# Reading a Greasy, Acidic Surface with a Nanobody

Some protein surfaces ask a binder for two opposite things at once. This one mixes oily side chains (Phe, Leu, Val, Ile) with a generous scatter of acids (Asp, Glu), plus an occasional Arg or Lys. Oily patches reward snug, water-shedding contacts, while acids reward positive charge and hydrogen bonds. A side chain that suits one may be wasted on its neighbor.

The target is TsaE, a tRNA threonylcarbamoyladenosine biosynthesis protein from Planctomycetota. The binder is a nanobody, whose three CDR loops do most of the touching. Structures and outcomes alike are a prediction model's view of the interface, not laboratory results.

Target sequence: MSTSSDTQAVFIVTTSSEKETMELGRKIGGLLVPGDVVALTGSLGSGKTTLVKGLASGLGIGDVREVRSASFLLVAEYKARIPIYHFDAYRLEGAGEMYDLGCDEIFWGDGVSVVEWADRVEECLPENCLRISMHIEGPASRRITVSSRGKRYDGMVSSLKRGGL

Starting nanobody: QVQLQESGGGSVQPGGSLTLSCAASGYTSGIYAMGWFRQAPGKENEGVAAIIAKSGSTTYADSVKGRFTISRDNAKDTVYLRMNSLKPEDTAIYYCASLARVEGRPVLLTYWGQGTQVTVSS

Predicted starting complex, target first:
Amino acid sequence: MSTSSDTQAVFIVTTSSEKETMELGRKIGGLLVPGDVVALTGSLGSGKTTLVKGLASGLGIGDVREVRSASFLLVAEYKARIPIYHFDAYRLEGAGEMYDLGCDEIFWGDGVSVVEWADRVEECLPENCLRISMHIEGPASRRITVSSRGKRYDGMVSSLKRGGL
Amino acid sequence: QVQLQESGGGSVQPGGSLTLSCAASGYTSGIYAMGWFRQAPGKENEGVAAIIAKSGSTTYADSVKGRFTISRDNAKDTVYLRMNSLKPEDTAIYYCASLARVEGRPVLLTYWGQGTQVTVSS
């Protein structure tokens, strides 16, 4: 297929509370395996960290309050069924600094990587990754778009659509 | 094994200055980032400043911007936190942290120092 549209799976959902956003994250997290990369975008205050707490919960973290902003050491590791590597690219100038942090070694390693502000570091992201975009629609309302890049993630997105959440 | 040795803590009056240092040793691969965190009595651990080892790019907490400066001595794997215009609310235990990979481990790890007390009081 030579079209520019890319035949990728897309799942769009509106959440109306922090609890619903965390529950979506939990369901996604339950599907993640070592080597998965989640590219997360959205404005400040859109609920990215709430979604990361959900992802961590789905991976079996003991206390979601351990999930915090990664901004000060630029990546945080959380212990769950497998390691969770949480990157925050907000203050990075681009992919070069992600490579300086060793992102390629981490992405191909033993855990799951979640990259906040992933649009700032697009060049370093794996060809195959799961994309989640968060948009504020109201004080507690978020429109969340889950889309795939690569065959593995197409199946995951389709499973989420079928499950109805 | 990786060791982080903090020094430079102490007591000063409001408006005073201190410089903390943290020397890293015992690693065999590389340090990716270093930084400072602090924990005041009854409060959660919070990030203060960090520096990416290769690029030198820095990040600061809003509460310390313009007063604190993080820097790194590339030759010695030592990071410094110069703290000016100190306030009583800066009183805390300050911890050095490094993000590094150690040979033989497949994961990136955060290593922590023992902490050094900074007290700002009149």
């Amino acid at each position: 297929m030579s079209t520019s549209s890319d035949t990728q799976a897309v799942f769009i959902v509106t959440t109306s509370s922090e609890k619903e956003t965390m529950e979506l994250g939990r369901k996604i997290g339950g599907l993640l395996v070592p080597g998965d990369v989640v590219a997360l975008t959205g404005s400040l205050g859109s609920g990215k960290t709430t979604l990361v707490k959900g992802l961590a919960s789905g991976l079996g973290i003991g206390d979601v309050r351990e999930v915090r902003s990664a901004s000060f050491l630029l990546v945080a590791e959380y212990k769950a069924r497998i390691p969770i590597y949480h990157f925050d690219a907000y203050r990075l100038e681009g992919a070069g600094e992600m490579y300086d942090l060793g992102c390629d070694e981490i992405f191909w390693g033993d855990g799951v990587s979640v990259v906040e502000w992933a649009d700032r570091v697009e060049e370093c992201l794996p060809e195959n990754c799961l994309r989640i975009s968060m948009h504020i629609e109201g004080p507690a309302s978020r429109r969340i778009t889950v889309s795939s890049r690569g065959k593995r993630y197409d199946g995951m997105v389709s499973s989420l659509k079928r499950g109805g959440l | 094994q990786v060791q982080l040795q903090e020094s430079g803590g102490g007591s000063v009056q409001p408006g005073g200055s201190l410089t903390l240092s943290c020397a890293a040793s015992g690693y065999t691969s590389g340090i990716y980032a270093m930084g400072w965190f602090r924990q005041a009595p009854g409060k959660e651990n919070e990030g203060v400043a960090a520096i990416i080892a290769k690029s030198g790019s820095t990040t600061y907490a809003d509460s310390v911007k313009g007063r604190f400066t993080i820097s790194r001595d590339n030759a010695k794997d030592t990071v410094y936190l110069r703290m000016n215009s100190l306030k009583p609310e800066d009183t805390a235990i300050y911890y050095c942290a490094s993000l590094a990979r150690v040979e033989g481990r497949p994961v990136l790890l955060t290593y922590w120092g023992q902490g050094t007390q900074v007290t700002v009081s009149s």

Residues are numbered sequentially along each chain. In the starting model, the binder's Tyr32 and Lys54 sat by the target's Asp100, Ile52 lay against Leu74 and Glu97, and Arg101 formed a salt bridge with Glu105. Each trial below modified the working design, meaning the best one so far.

## Trial 1: Y32K and S57Y

Y32K in CDR1 and S57Y in CDR2 were together predicted to improve affinity for the target, and the pair became the working design. Tyr32 had rested on Asp100 and Leu101; Lys32 kept only Leu101. Ser57 had hydrogen-bonded to Glu97, whereas Tyr57 lay along Glu93 and Glu97 and its side chain bonded to the backbone of Arg91. The larger, still polar Tyr probably helped by reaching more of the surface, though the trial can't separate the two substitutions.

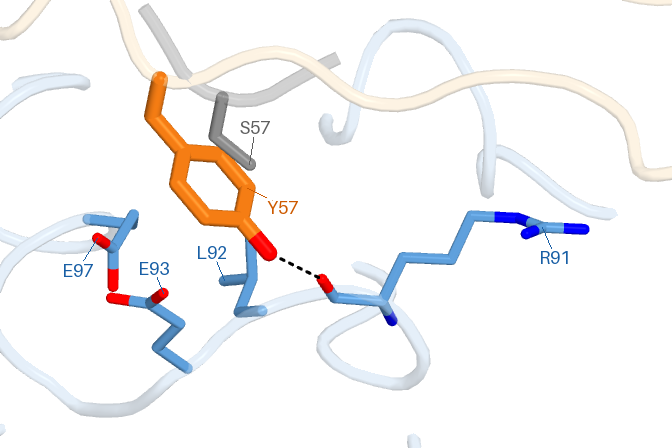
Close-up of S57Y, with the old side chain gray, the new one orange, and the target's Arg91, Leu92, Glu93 and Glu97 blue. These views use one predicted model apiece and draw its polar contacts as dashes; a bond that most other predictions lack is treated as absent in the text.

## Trial 2: K32F and T59W

With K32F in CDR1 and T59W in CDR2, the binder was likely looser than the working design, which stayed in place. Both newcomers gained contacts: Phe32 met Leu74, Asp100 and Leu101, and Trp59 covered Phe72, Leu74 and Arg91. Elsewhere, though, Ser55 lost its hydrogen bond to Asp100 and Tyr57 its bond to the Arg91 backbone. Removing a positive charge from an acidic neighborhood may also have cost something.

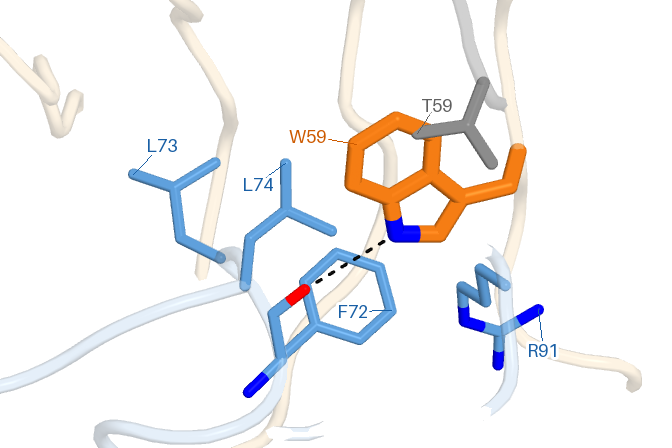
Close-up of T59W, with the target's Phe72, Leu73, Leu74 and Arg91.

## Trial 3: V107P and L108V

For V107P and L108V, neighbors in CDR3, the predicted outcome against the working design was a wash, so neither was kept. Pro107 settled on Tyr85 and Ile106, where Val107 had made only glancing contact. Val108 held the contact with Ile106 that Leu108 had made. One oily side chain replaced another at 108, which may be why little changed.

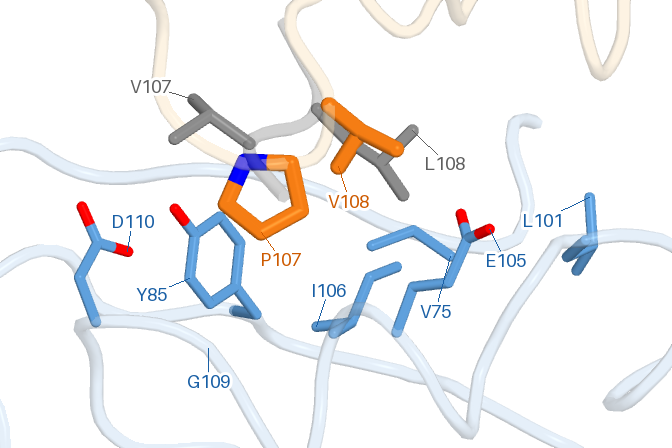
Close-up of V107P and L108V, with the target's Val75, Tyr85, Leu101, Glu105, Ile106, Gly109 and Asp110.

## Trial 4: I52F and L109V

I52F in CDR2 and L109V in CDR3 were together predicted to weaken affinity for the target, and the working design stood. Phe52 touched the same residues as Ile52, Leu74 and Glu97. Val109 only grazed Glu77, which Leu109 had rested against, and Ala97 lost its contact with Leu73. The shorter Val probably reached less far, but the pair leaves the blame shared.

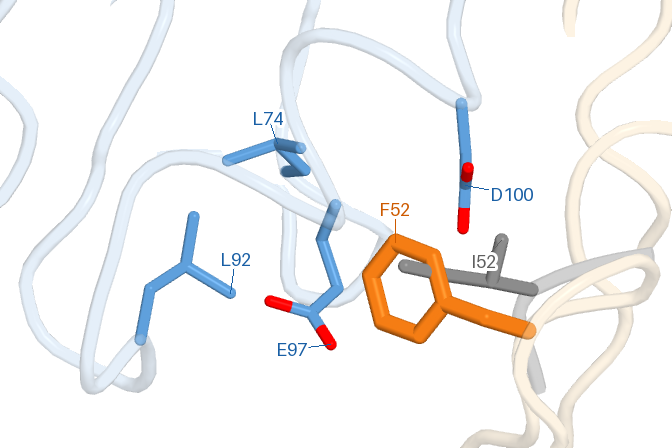
Close-up of I52F, with the target's Leu74, Leu92, Glu97 and Asp100.

## Trial 5: P106Y and V107S

With P106Y and V107S in CDR3, the binder was likely tighter than the working design, and both substitutions were carried forward. Pro106 had leaned on Gly109; Tyr106 rested on Glu105 instead. Ser107 made the same faint contacts with Tyr85, Ile106 and Asp110 as Val107 had. The visible change is therefore at 106, where a larger side chain may have found more to hold, but the credit remains joint.

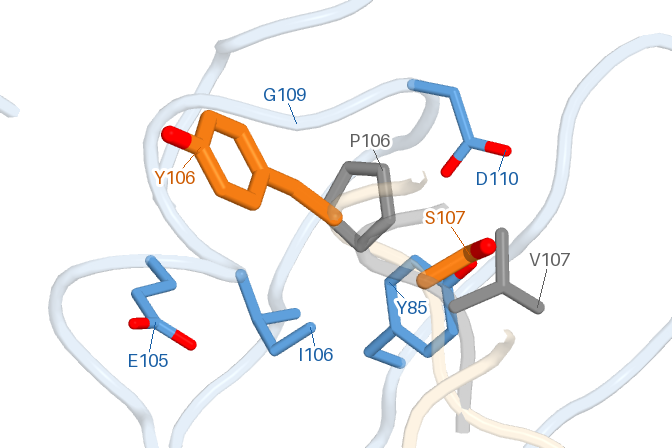
Close-up of P106Y and V107S, with the target's Tyr85, Glu105, Ile106, Gly109 and Asp110.

## Trial 6: K54Y and L108K

For K54Y in CDR2 and L108K in CDR3, the predicted outcome against the working design was a loss, and neither was kept. Lys54 had lain against Asp100, which Tyr54 merely brushed. Leu108 had been nestled among Val75, Tyr85 and Ile106; Lys108 left them all for a faint touch on Glu77. A charged side chain is a poor fit for so oily a spot, a likely part of the loss.

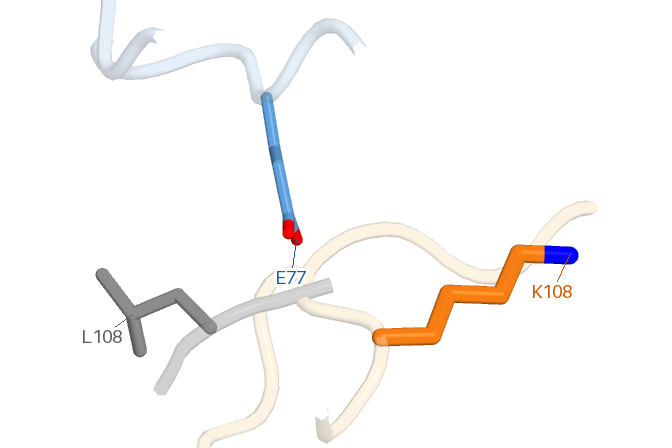
Close-up of L108K, with the old binder laid onto the new pose and the target's Glu77 shown.

## Trial 7: K54R and Y106R

K54R in CDR2 and Y106R in CDR3 were together predicted to leave affinity for the target as it was, and the working design was retained. Arg54 stayed on Asp100 and added a salt bridge. Arg106 kept Glu105, gained Gly109, and its side chain bonded to the backbone of Trp108. Lys and Arg share a positive charge, which may explain why 54 tolerated the swap; the extra contacts brought no predicted gain.

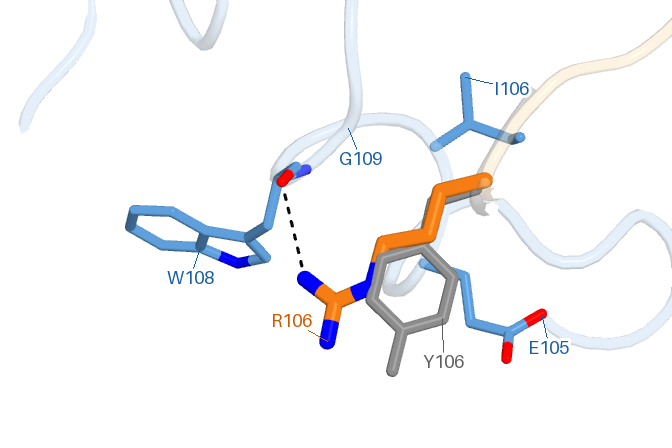
Close-up of Y106R, with the target's Glu105, Ile106, Trp108 and Gly109.

## Trial 8: L99E and S107Y

With L99E and S107Y in CDR3, the binder was likely far looser than the working design, which remained unchanged. Leu99 had been lodged against Leu73 and Val75. The model could not place either new side chain with confidence, so there are no new contacts to read. Putting a negative charge where an oily side chain had met oily residues is the likeliest problem, though Tyr107 may have contributed.

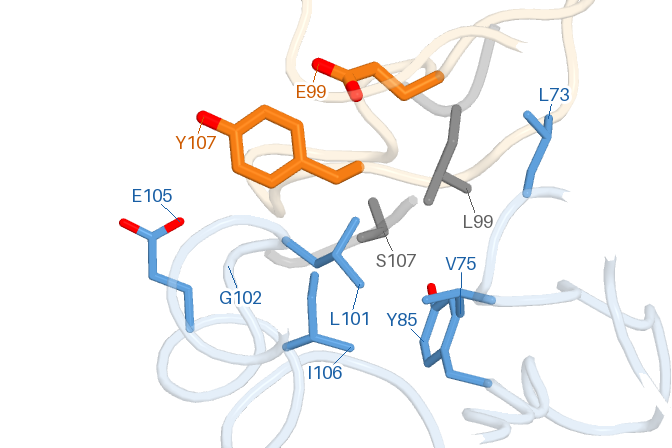
Close-up of L99E and S107Y laid onto the earlier design's pose, with the target's Leu73, Val75, Tyr85, Leu101, Gly102, Glu105 and Ile106.

## Trial 9: Y57P and L109V

For Y57P in CDR2 and L109V in CDR3, the predicted outcome against the working design was a loss, and both were dropped. Pro57 kept contact with Glu97 but gave up Glu93 and the hydrogen bond to the Arg91 backbone. Val109 again only skimmed Glu77. Pro has no side-chain group for hydrogen bonding, which probably mattered, although L109V clouds the verdict.

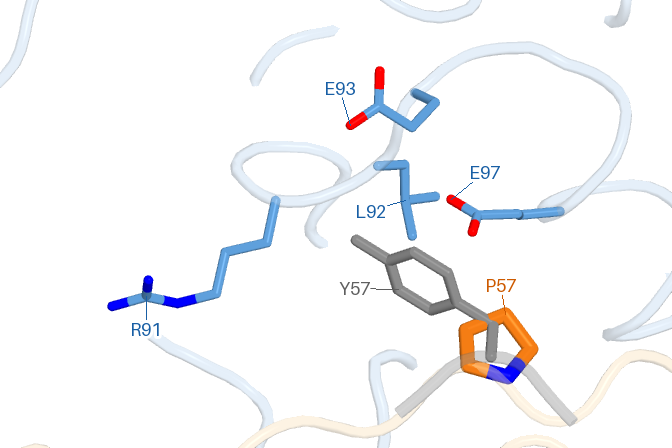
Close-up of Y57P, with the target's Arg91, Leu92, Glu93 and Glu97.

## Trial 10: Y57R and Y106V

Y57R in CDR2 and Y106V in CDR3 were together predicted to weaken affinity for the target, so the working design carried on. Arg57 kept every contact of Tyr57 and added a salt bridge with Glu97. Val106 touched Glu105 and Ile106. Against that, Ser55 lost its hydrogen bond to Asp100 and Leu108 its contact with Tyr85. Those losses may outweigh the new salt bridge, but the contacts don't settle it.

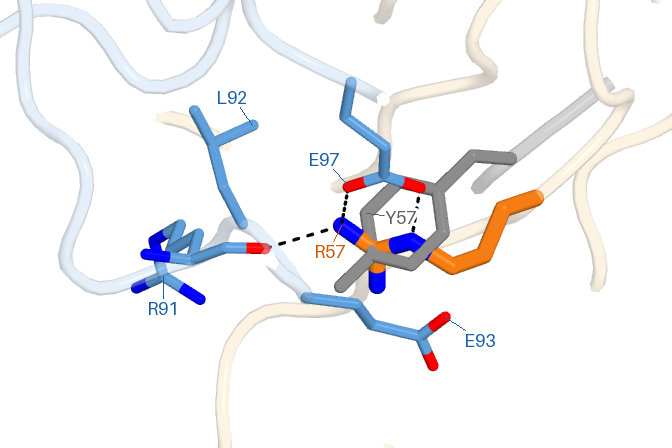
Close-up of Y57R, with the target's Arg91, Leu92, Glu93 and Glu97.

## Trial 11: I52F and T110E

With I52F in CDR2 and T110E in CDR3, the binder was likely far looser than the working design, which was left as it stood. Ile52 had touched Leu74, Glu97, Asp100 and Leu101; Phe52 kept only the first two. Thr110 had sat lightly near Leu73 and Glu77, while Glu110 sat lightly near Val75 and Ala76. Bringing an acid close to the target's Glu77 may have caused repulsion, on top of the contacts lost at 52.

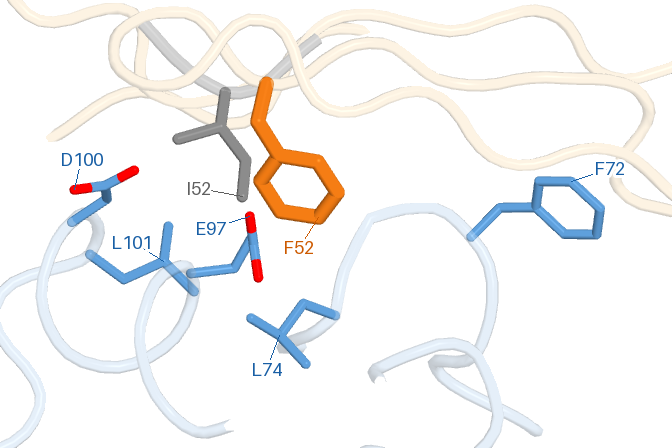
Close-up of I52F, with the target's Phe72, Leu74, Glu97, Asp100 and Leu101.

## Trial 12: A33V and L108F

For A33V in CDR1 and L108F in CDR3, the predicted outcome against the working design was a large gain, and both were carried forward. Ala33 had only brushed Leu73 and Leu101; Val33 pressed against both. Phe108 lay on Tyr85, Glu105 and Ile106, and its backbone hydrogen-bonded to Tyr85. Salt bridges also appeared between Lys32 and Glu105 and between Asp62 and Arg91. Larger oily side chains probably suited these oily surroundings, but the trial doesn't divide the credit.

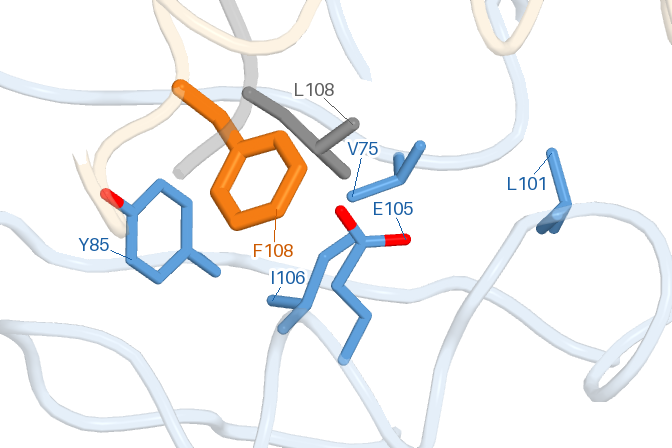
Close-up of L108F, with the target's Val75, Tyr85, Leu101, Glu105 and Ile106.

## Trial 13: Y106Q and L109E

Y106Q and L109E, both in CDR3, were together predicted to leave affinity for the target as it was, and the working design was kept. Tyr106 had shared a backbone-to-backbone hydrogen bond with Asp110; Gln106 only grazed Gly109 and Asp110. Glu109 touched Glu77 and Lys79 as lightly as Leu109 had. Such slight contact at 109 may be why even a charge there made little difference.

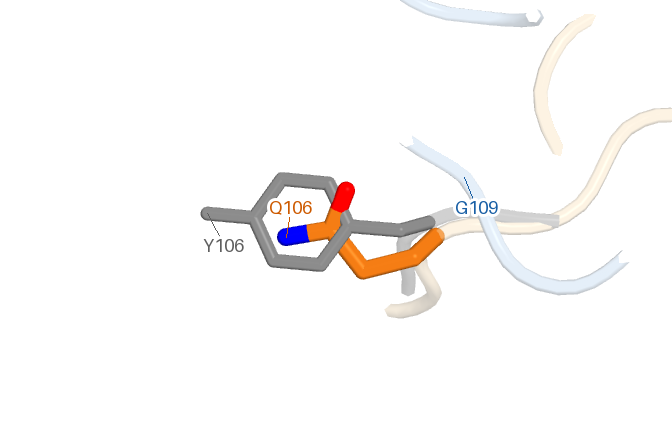
Close-up of Y106Q, with the target's Gly109.

## Trial 14: T59L and L99Y

With T59L in CDR2 and L99Y in CDR3, the binder was likely far looser than the working design, which stayed put. Locally both looked richer: Leu59 added Phe72 to Leu74 and Arg91, and Tyr99 added Leu73 and Ile106 to Val75. Yet Val33 lost Leu101, and Asp62 lost its salt bridge with Arg91. The bulkier side chains may have disturbed the surrounding fit, but the contacts alone don't explain so large a drop.

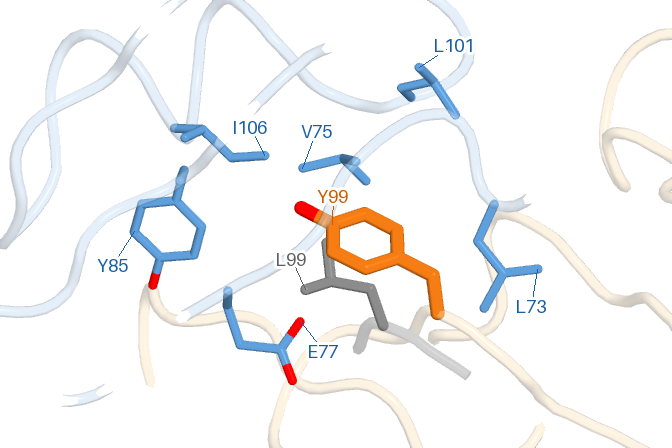
Close-up of L99Y, with the target's Leu73, Val75, Glu77, Tyr85, Leu101 and Ile106.

## Trial 15: I52N and Y57S

For I52N and Y57S, both in CDR2, the predicted outcome against the working design was a large loss, and neither was kept. Asn52 scarcely met Leu74 and Glu97 and lost Asp100 and Leu101. Ser57 kept only a faint touch on Glu97, without the bond to the Arg91 backbone. The salt bridge between Lys32 and Glu105 vanished too. Smaller, more polar side chains probably gave up too much contact here.

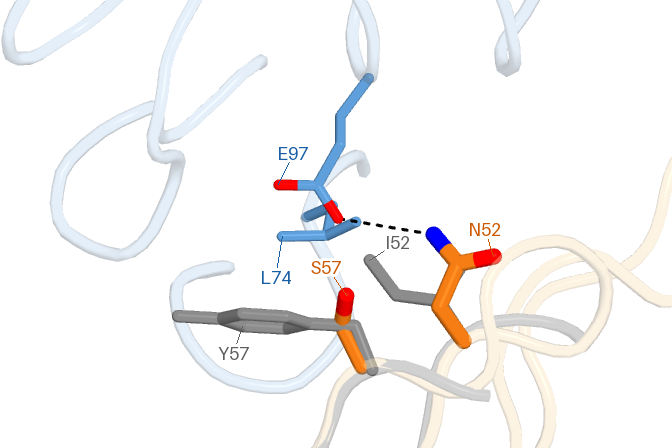
Close-up of I52N and Y57S, with the old binder laid onto the new pose and the target's Leu74 and Glu97 shown.

## Trial 16: A50L and Y57R

A50L and Y57R, both in CDR2, were together predicted to weaken affinity for the target greatly, and the working design was unchanged. Leu50 moved from Leu73 to Phe72. Arg57 kept its bond to the Arg91 backbone and gained a salt bridge with Glu97. Meanwhile Val33 lost Leu101, and Ile52 and Ser55 both lost Asp100. The added bulk at 50 may have shifted the neighboring contacts.

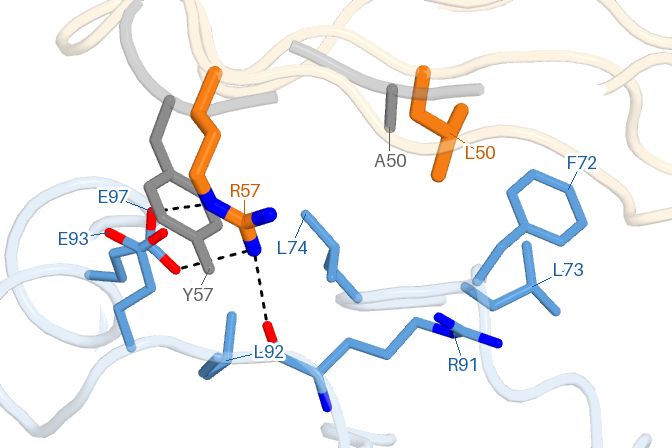
Close-up of A50L and Y57R, with the target's Phe72, Leu73, Leu74, Arg91, Leu92, Glu93 and Glu97.

## The design that came out on top

The best design overall was the one from trial 12, predicted to bind far more tightly than the starting nanobody. It carries Y32K, A33V, S57Y, P106Y, V107S and L108F.

Final nanobody: QVQLQESGGGSVQPGGSLTLSCAASGYTSGIKVMGWFRQAPGKENEGVAAIIAKSGYTTYADSVKGRFTISRDNAKDTVYLRMNSLKPEDTAIYYCASLARVEGRYSFLTYWGQGTQVTVSS

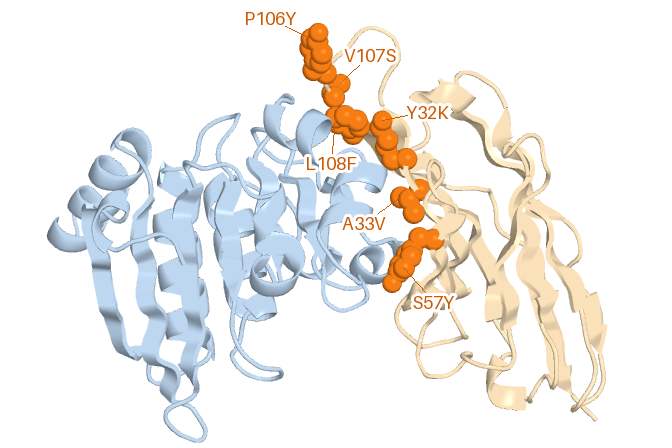
The whole final complex, with the target pale blue, the binder pale orange, and the side chains that differ from the start shown as orange spheres.

## What this target wants from a binder

The predictions favor oily side chains where the target is oily. On the binder, that means Leu99 facing Val75, Val33 against Leu73 and Leu101, and Phe108 against Tyr85 and Ile106. Position 108 accepted Val without a predicted change, but Lys there was part of a loss. Ile52 is worth keeping: Phe and Asn both appeared only in losing pairs.

Around the acids, they favor positive charge: Lys32 and Arg101 near Glu105, and Lys or Arg at 54 near Asp100. Tyr57 suits its mixed surroundings, touching Glu93 and Glu97 while bonding to the Arg91 backbone. Pro, Arg and Ser all fared worse there, always alongside another substitution.

The things to avoid are acids at 99 or 110 and extra bulk at 50, 59 or 99, with the caution that each was tested only in a pair. Position 106 looks more forgiving, since Arg and Gln were both in pairs predicted to break even. The broadest lesson is that a new local contact, even a salt bridge, doesn't guarantee a better prediction if contacts elsewhere are lost.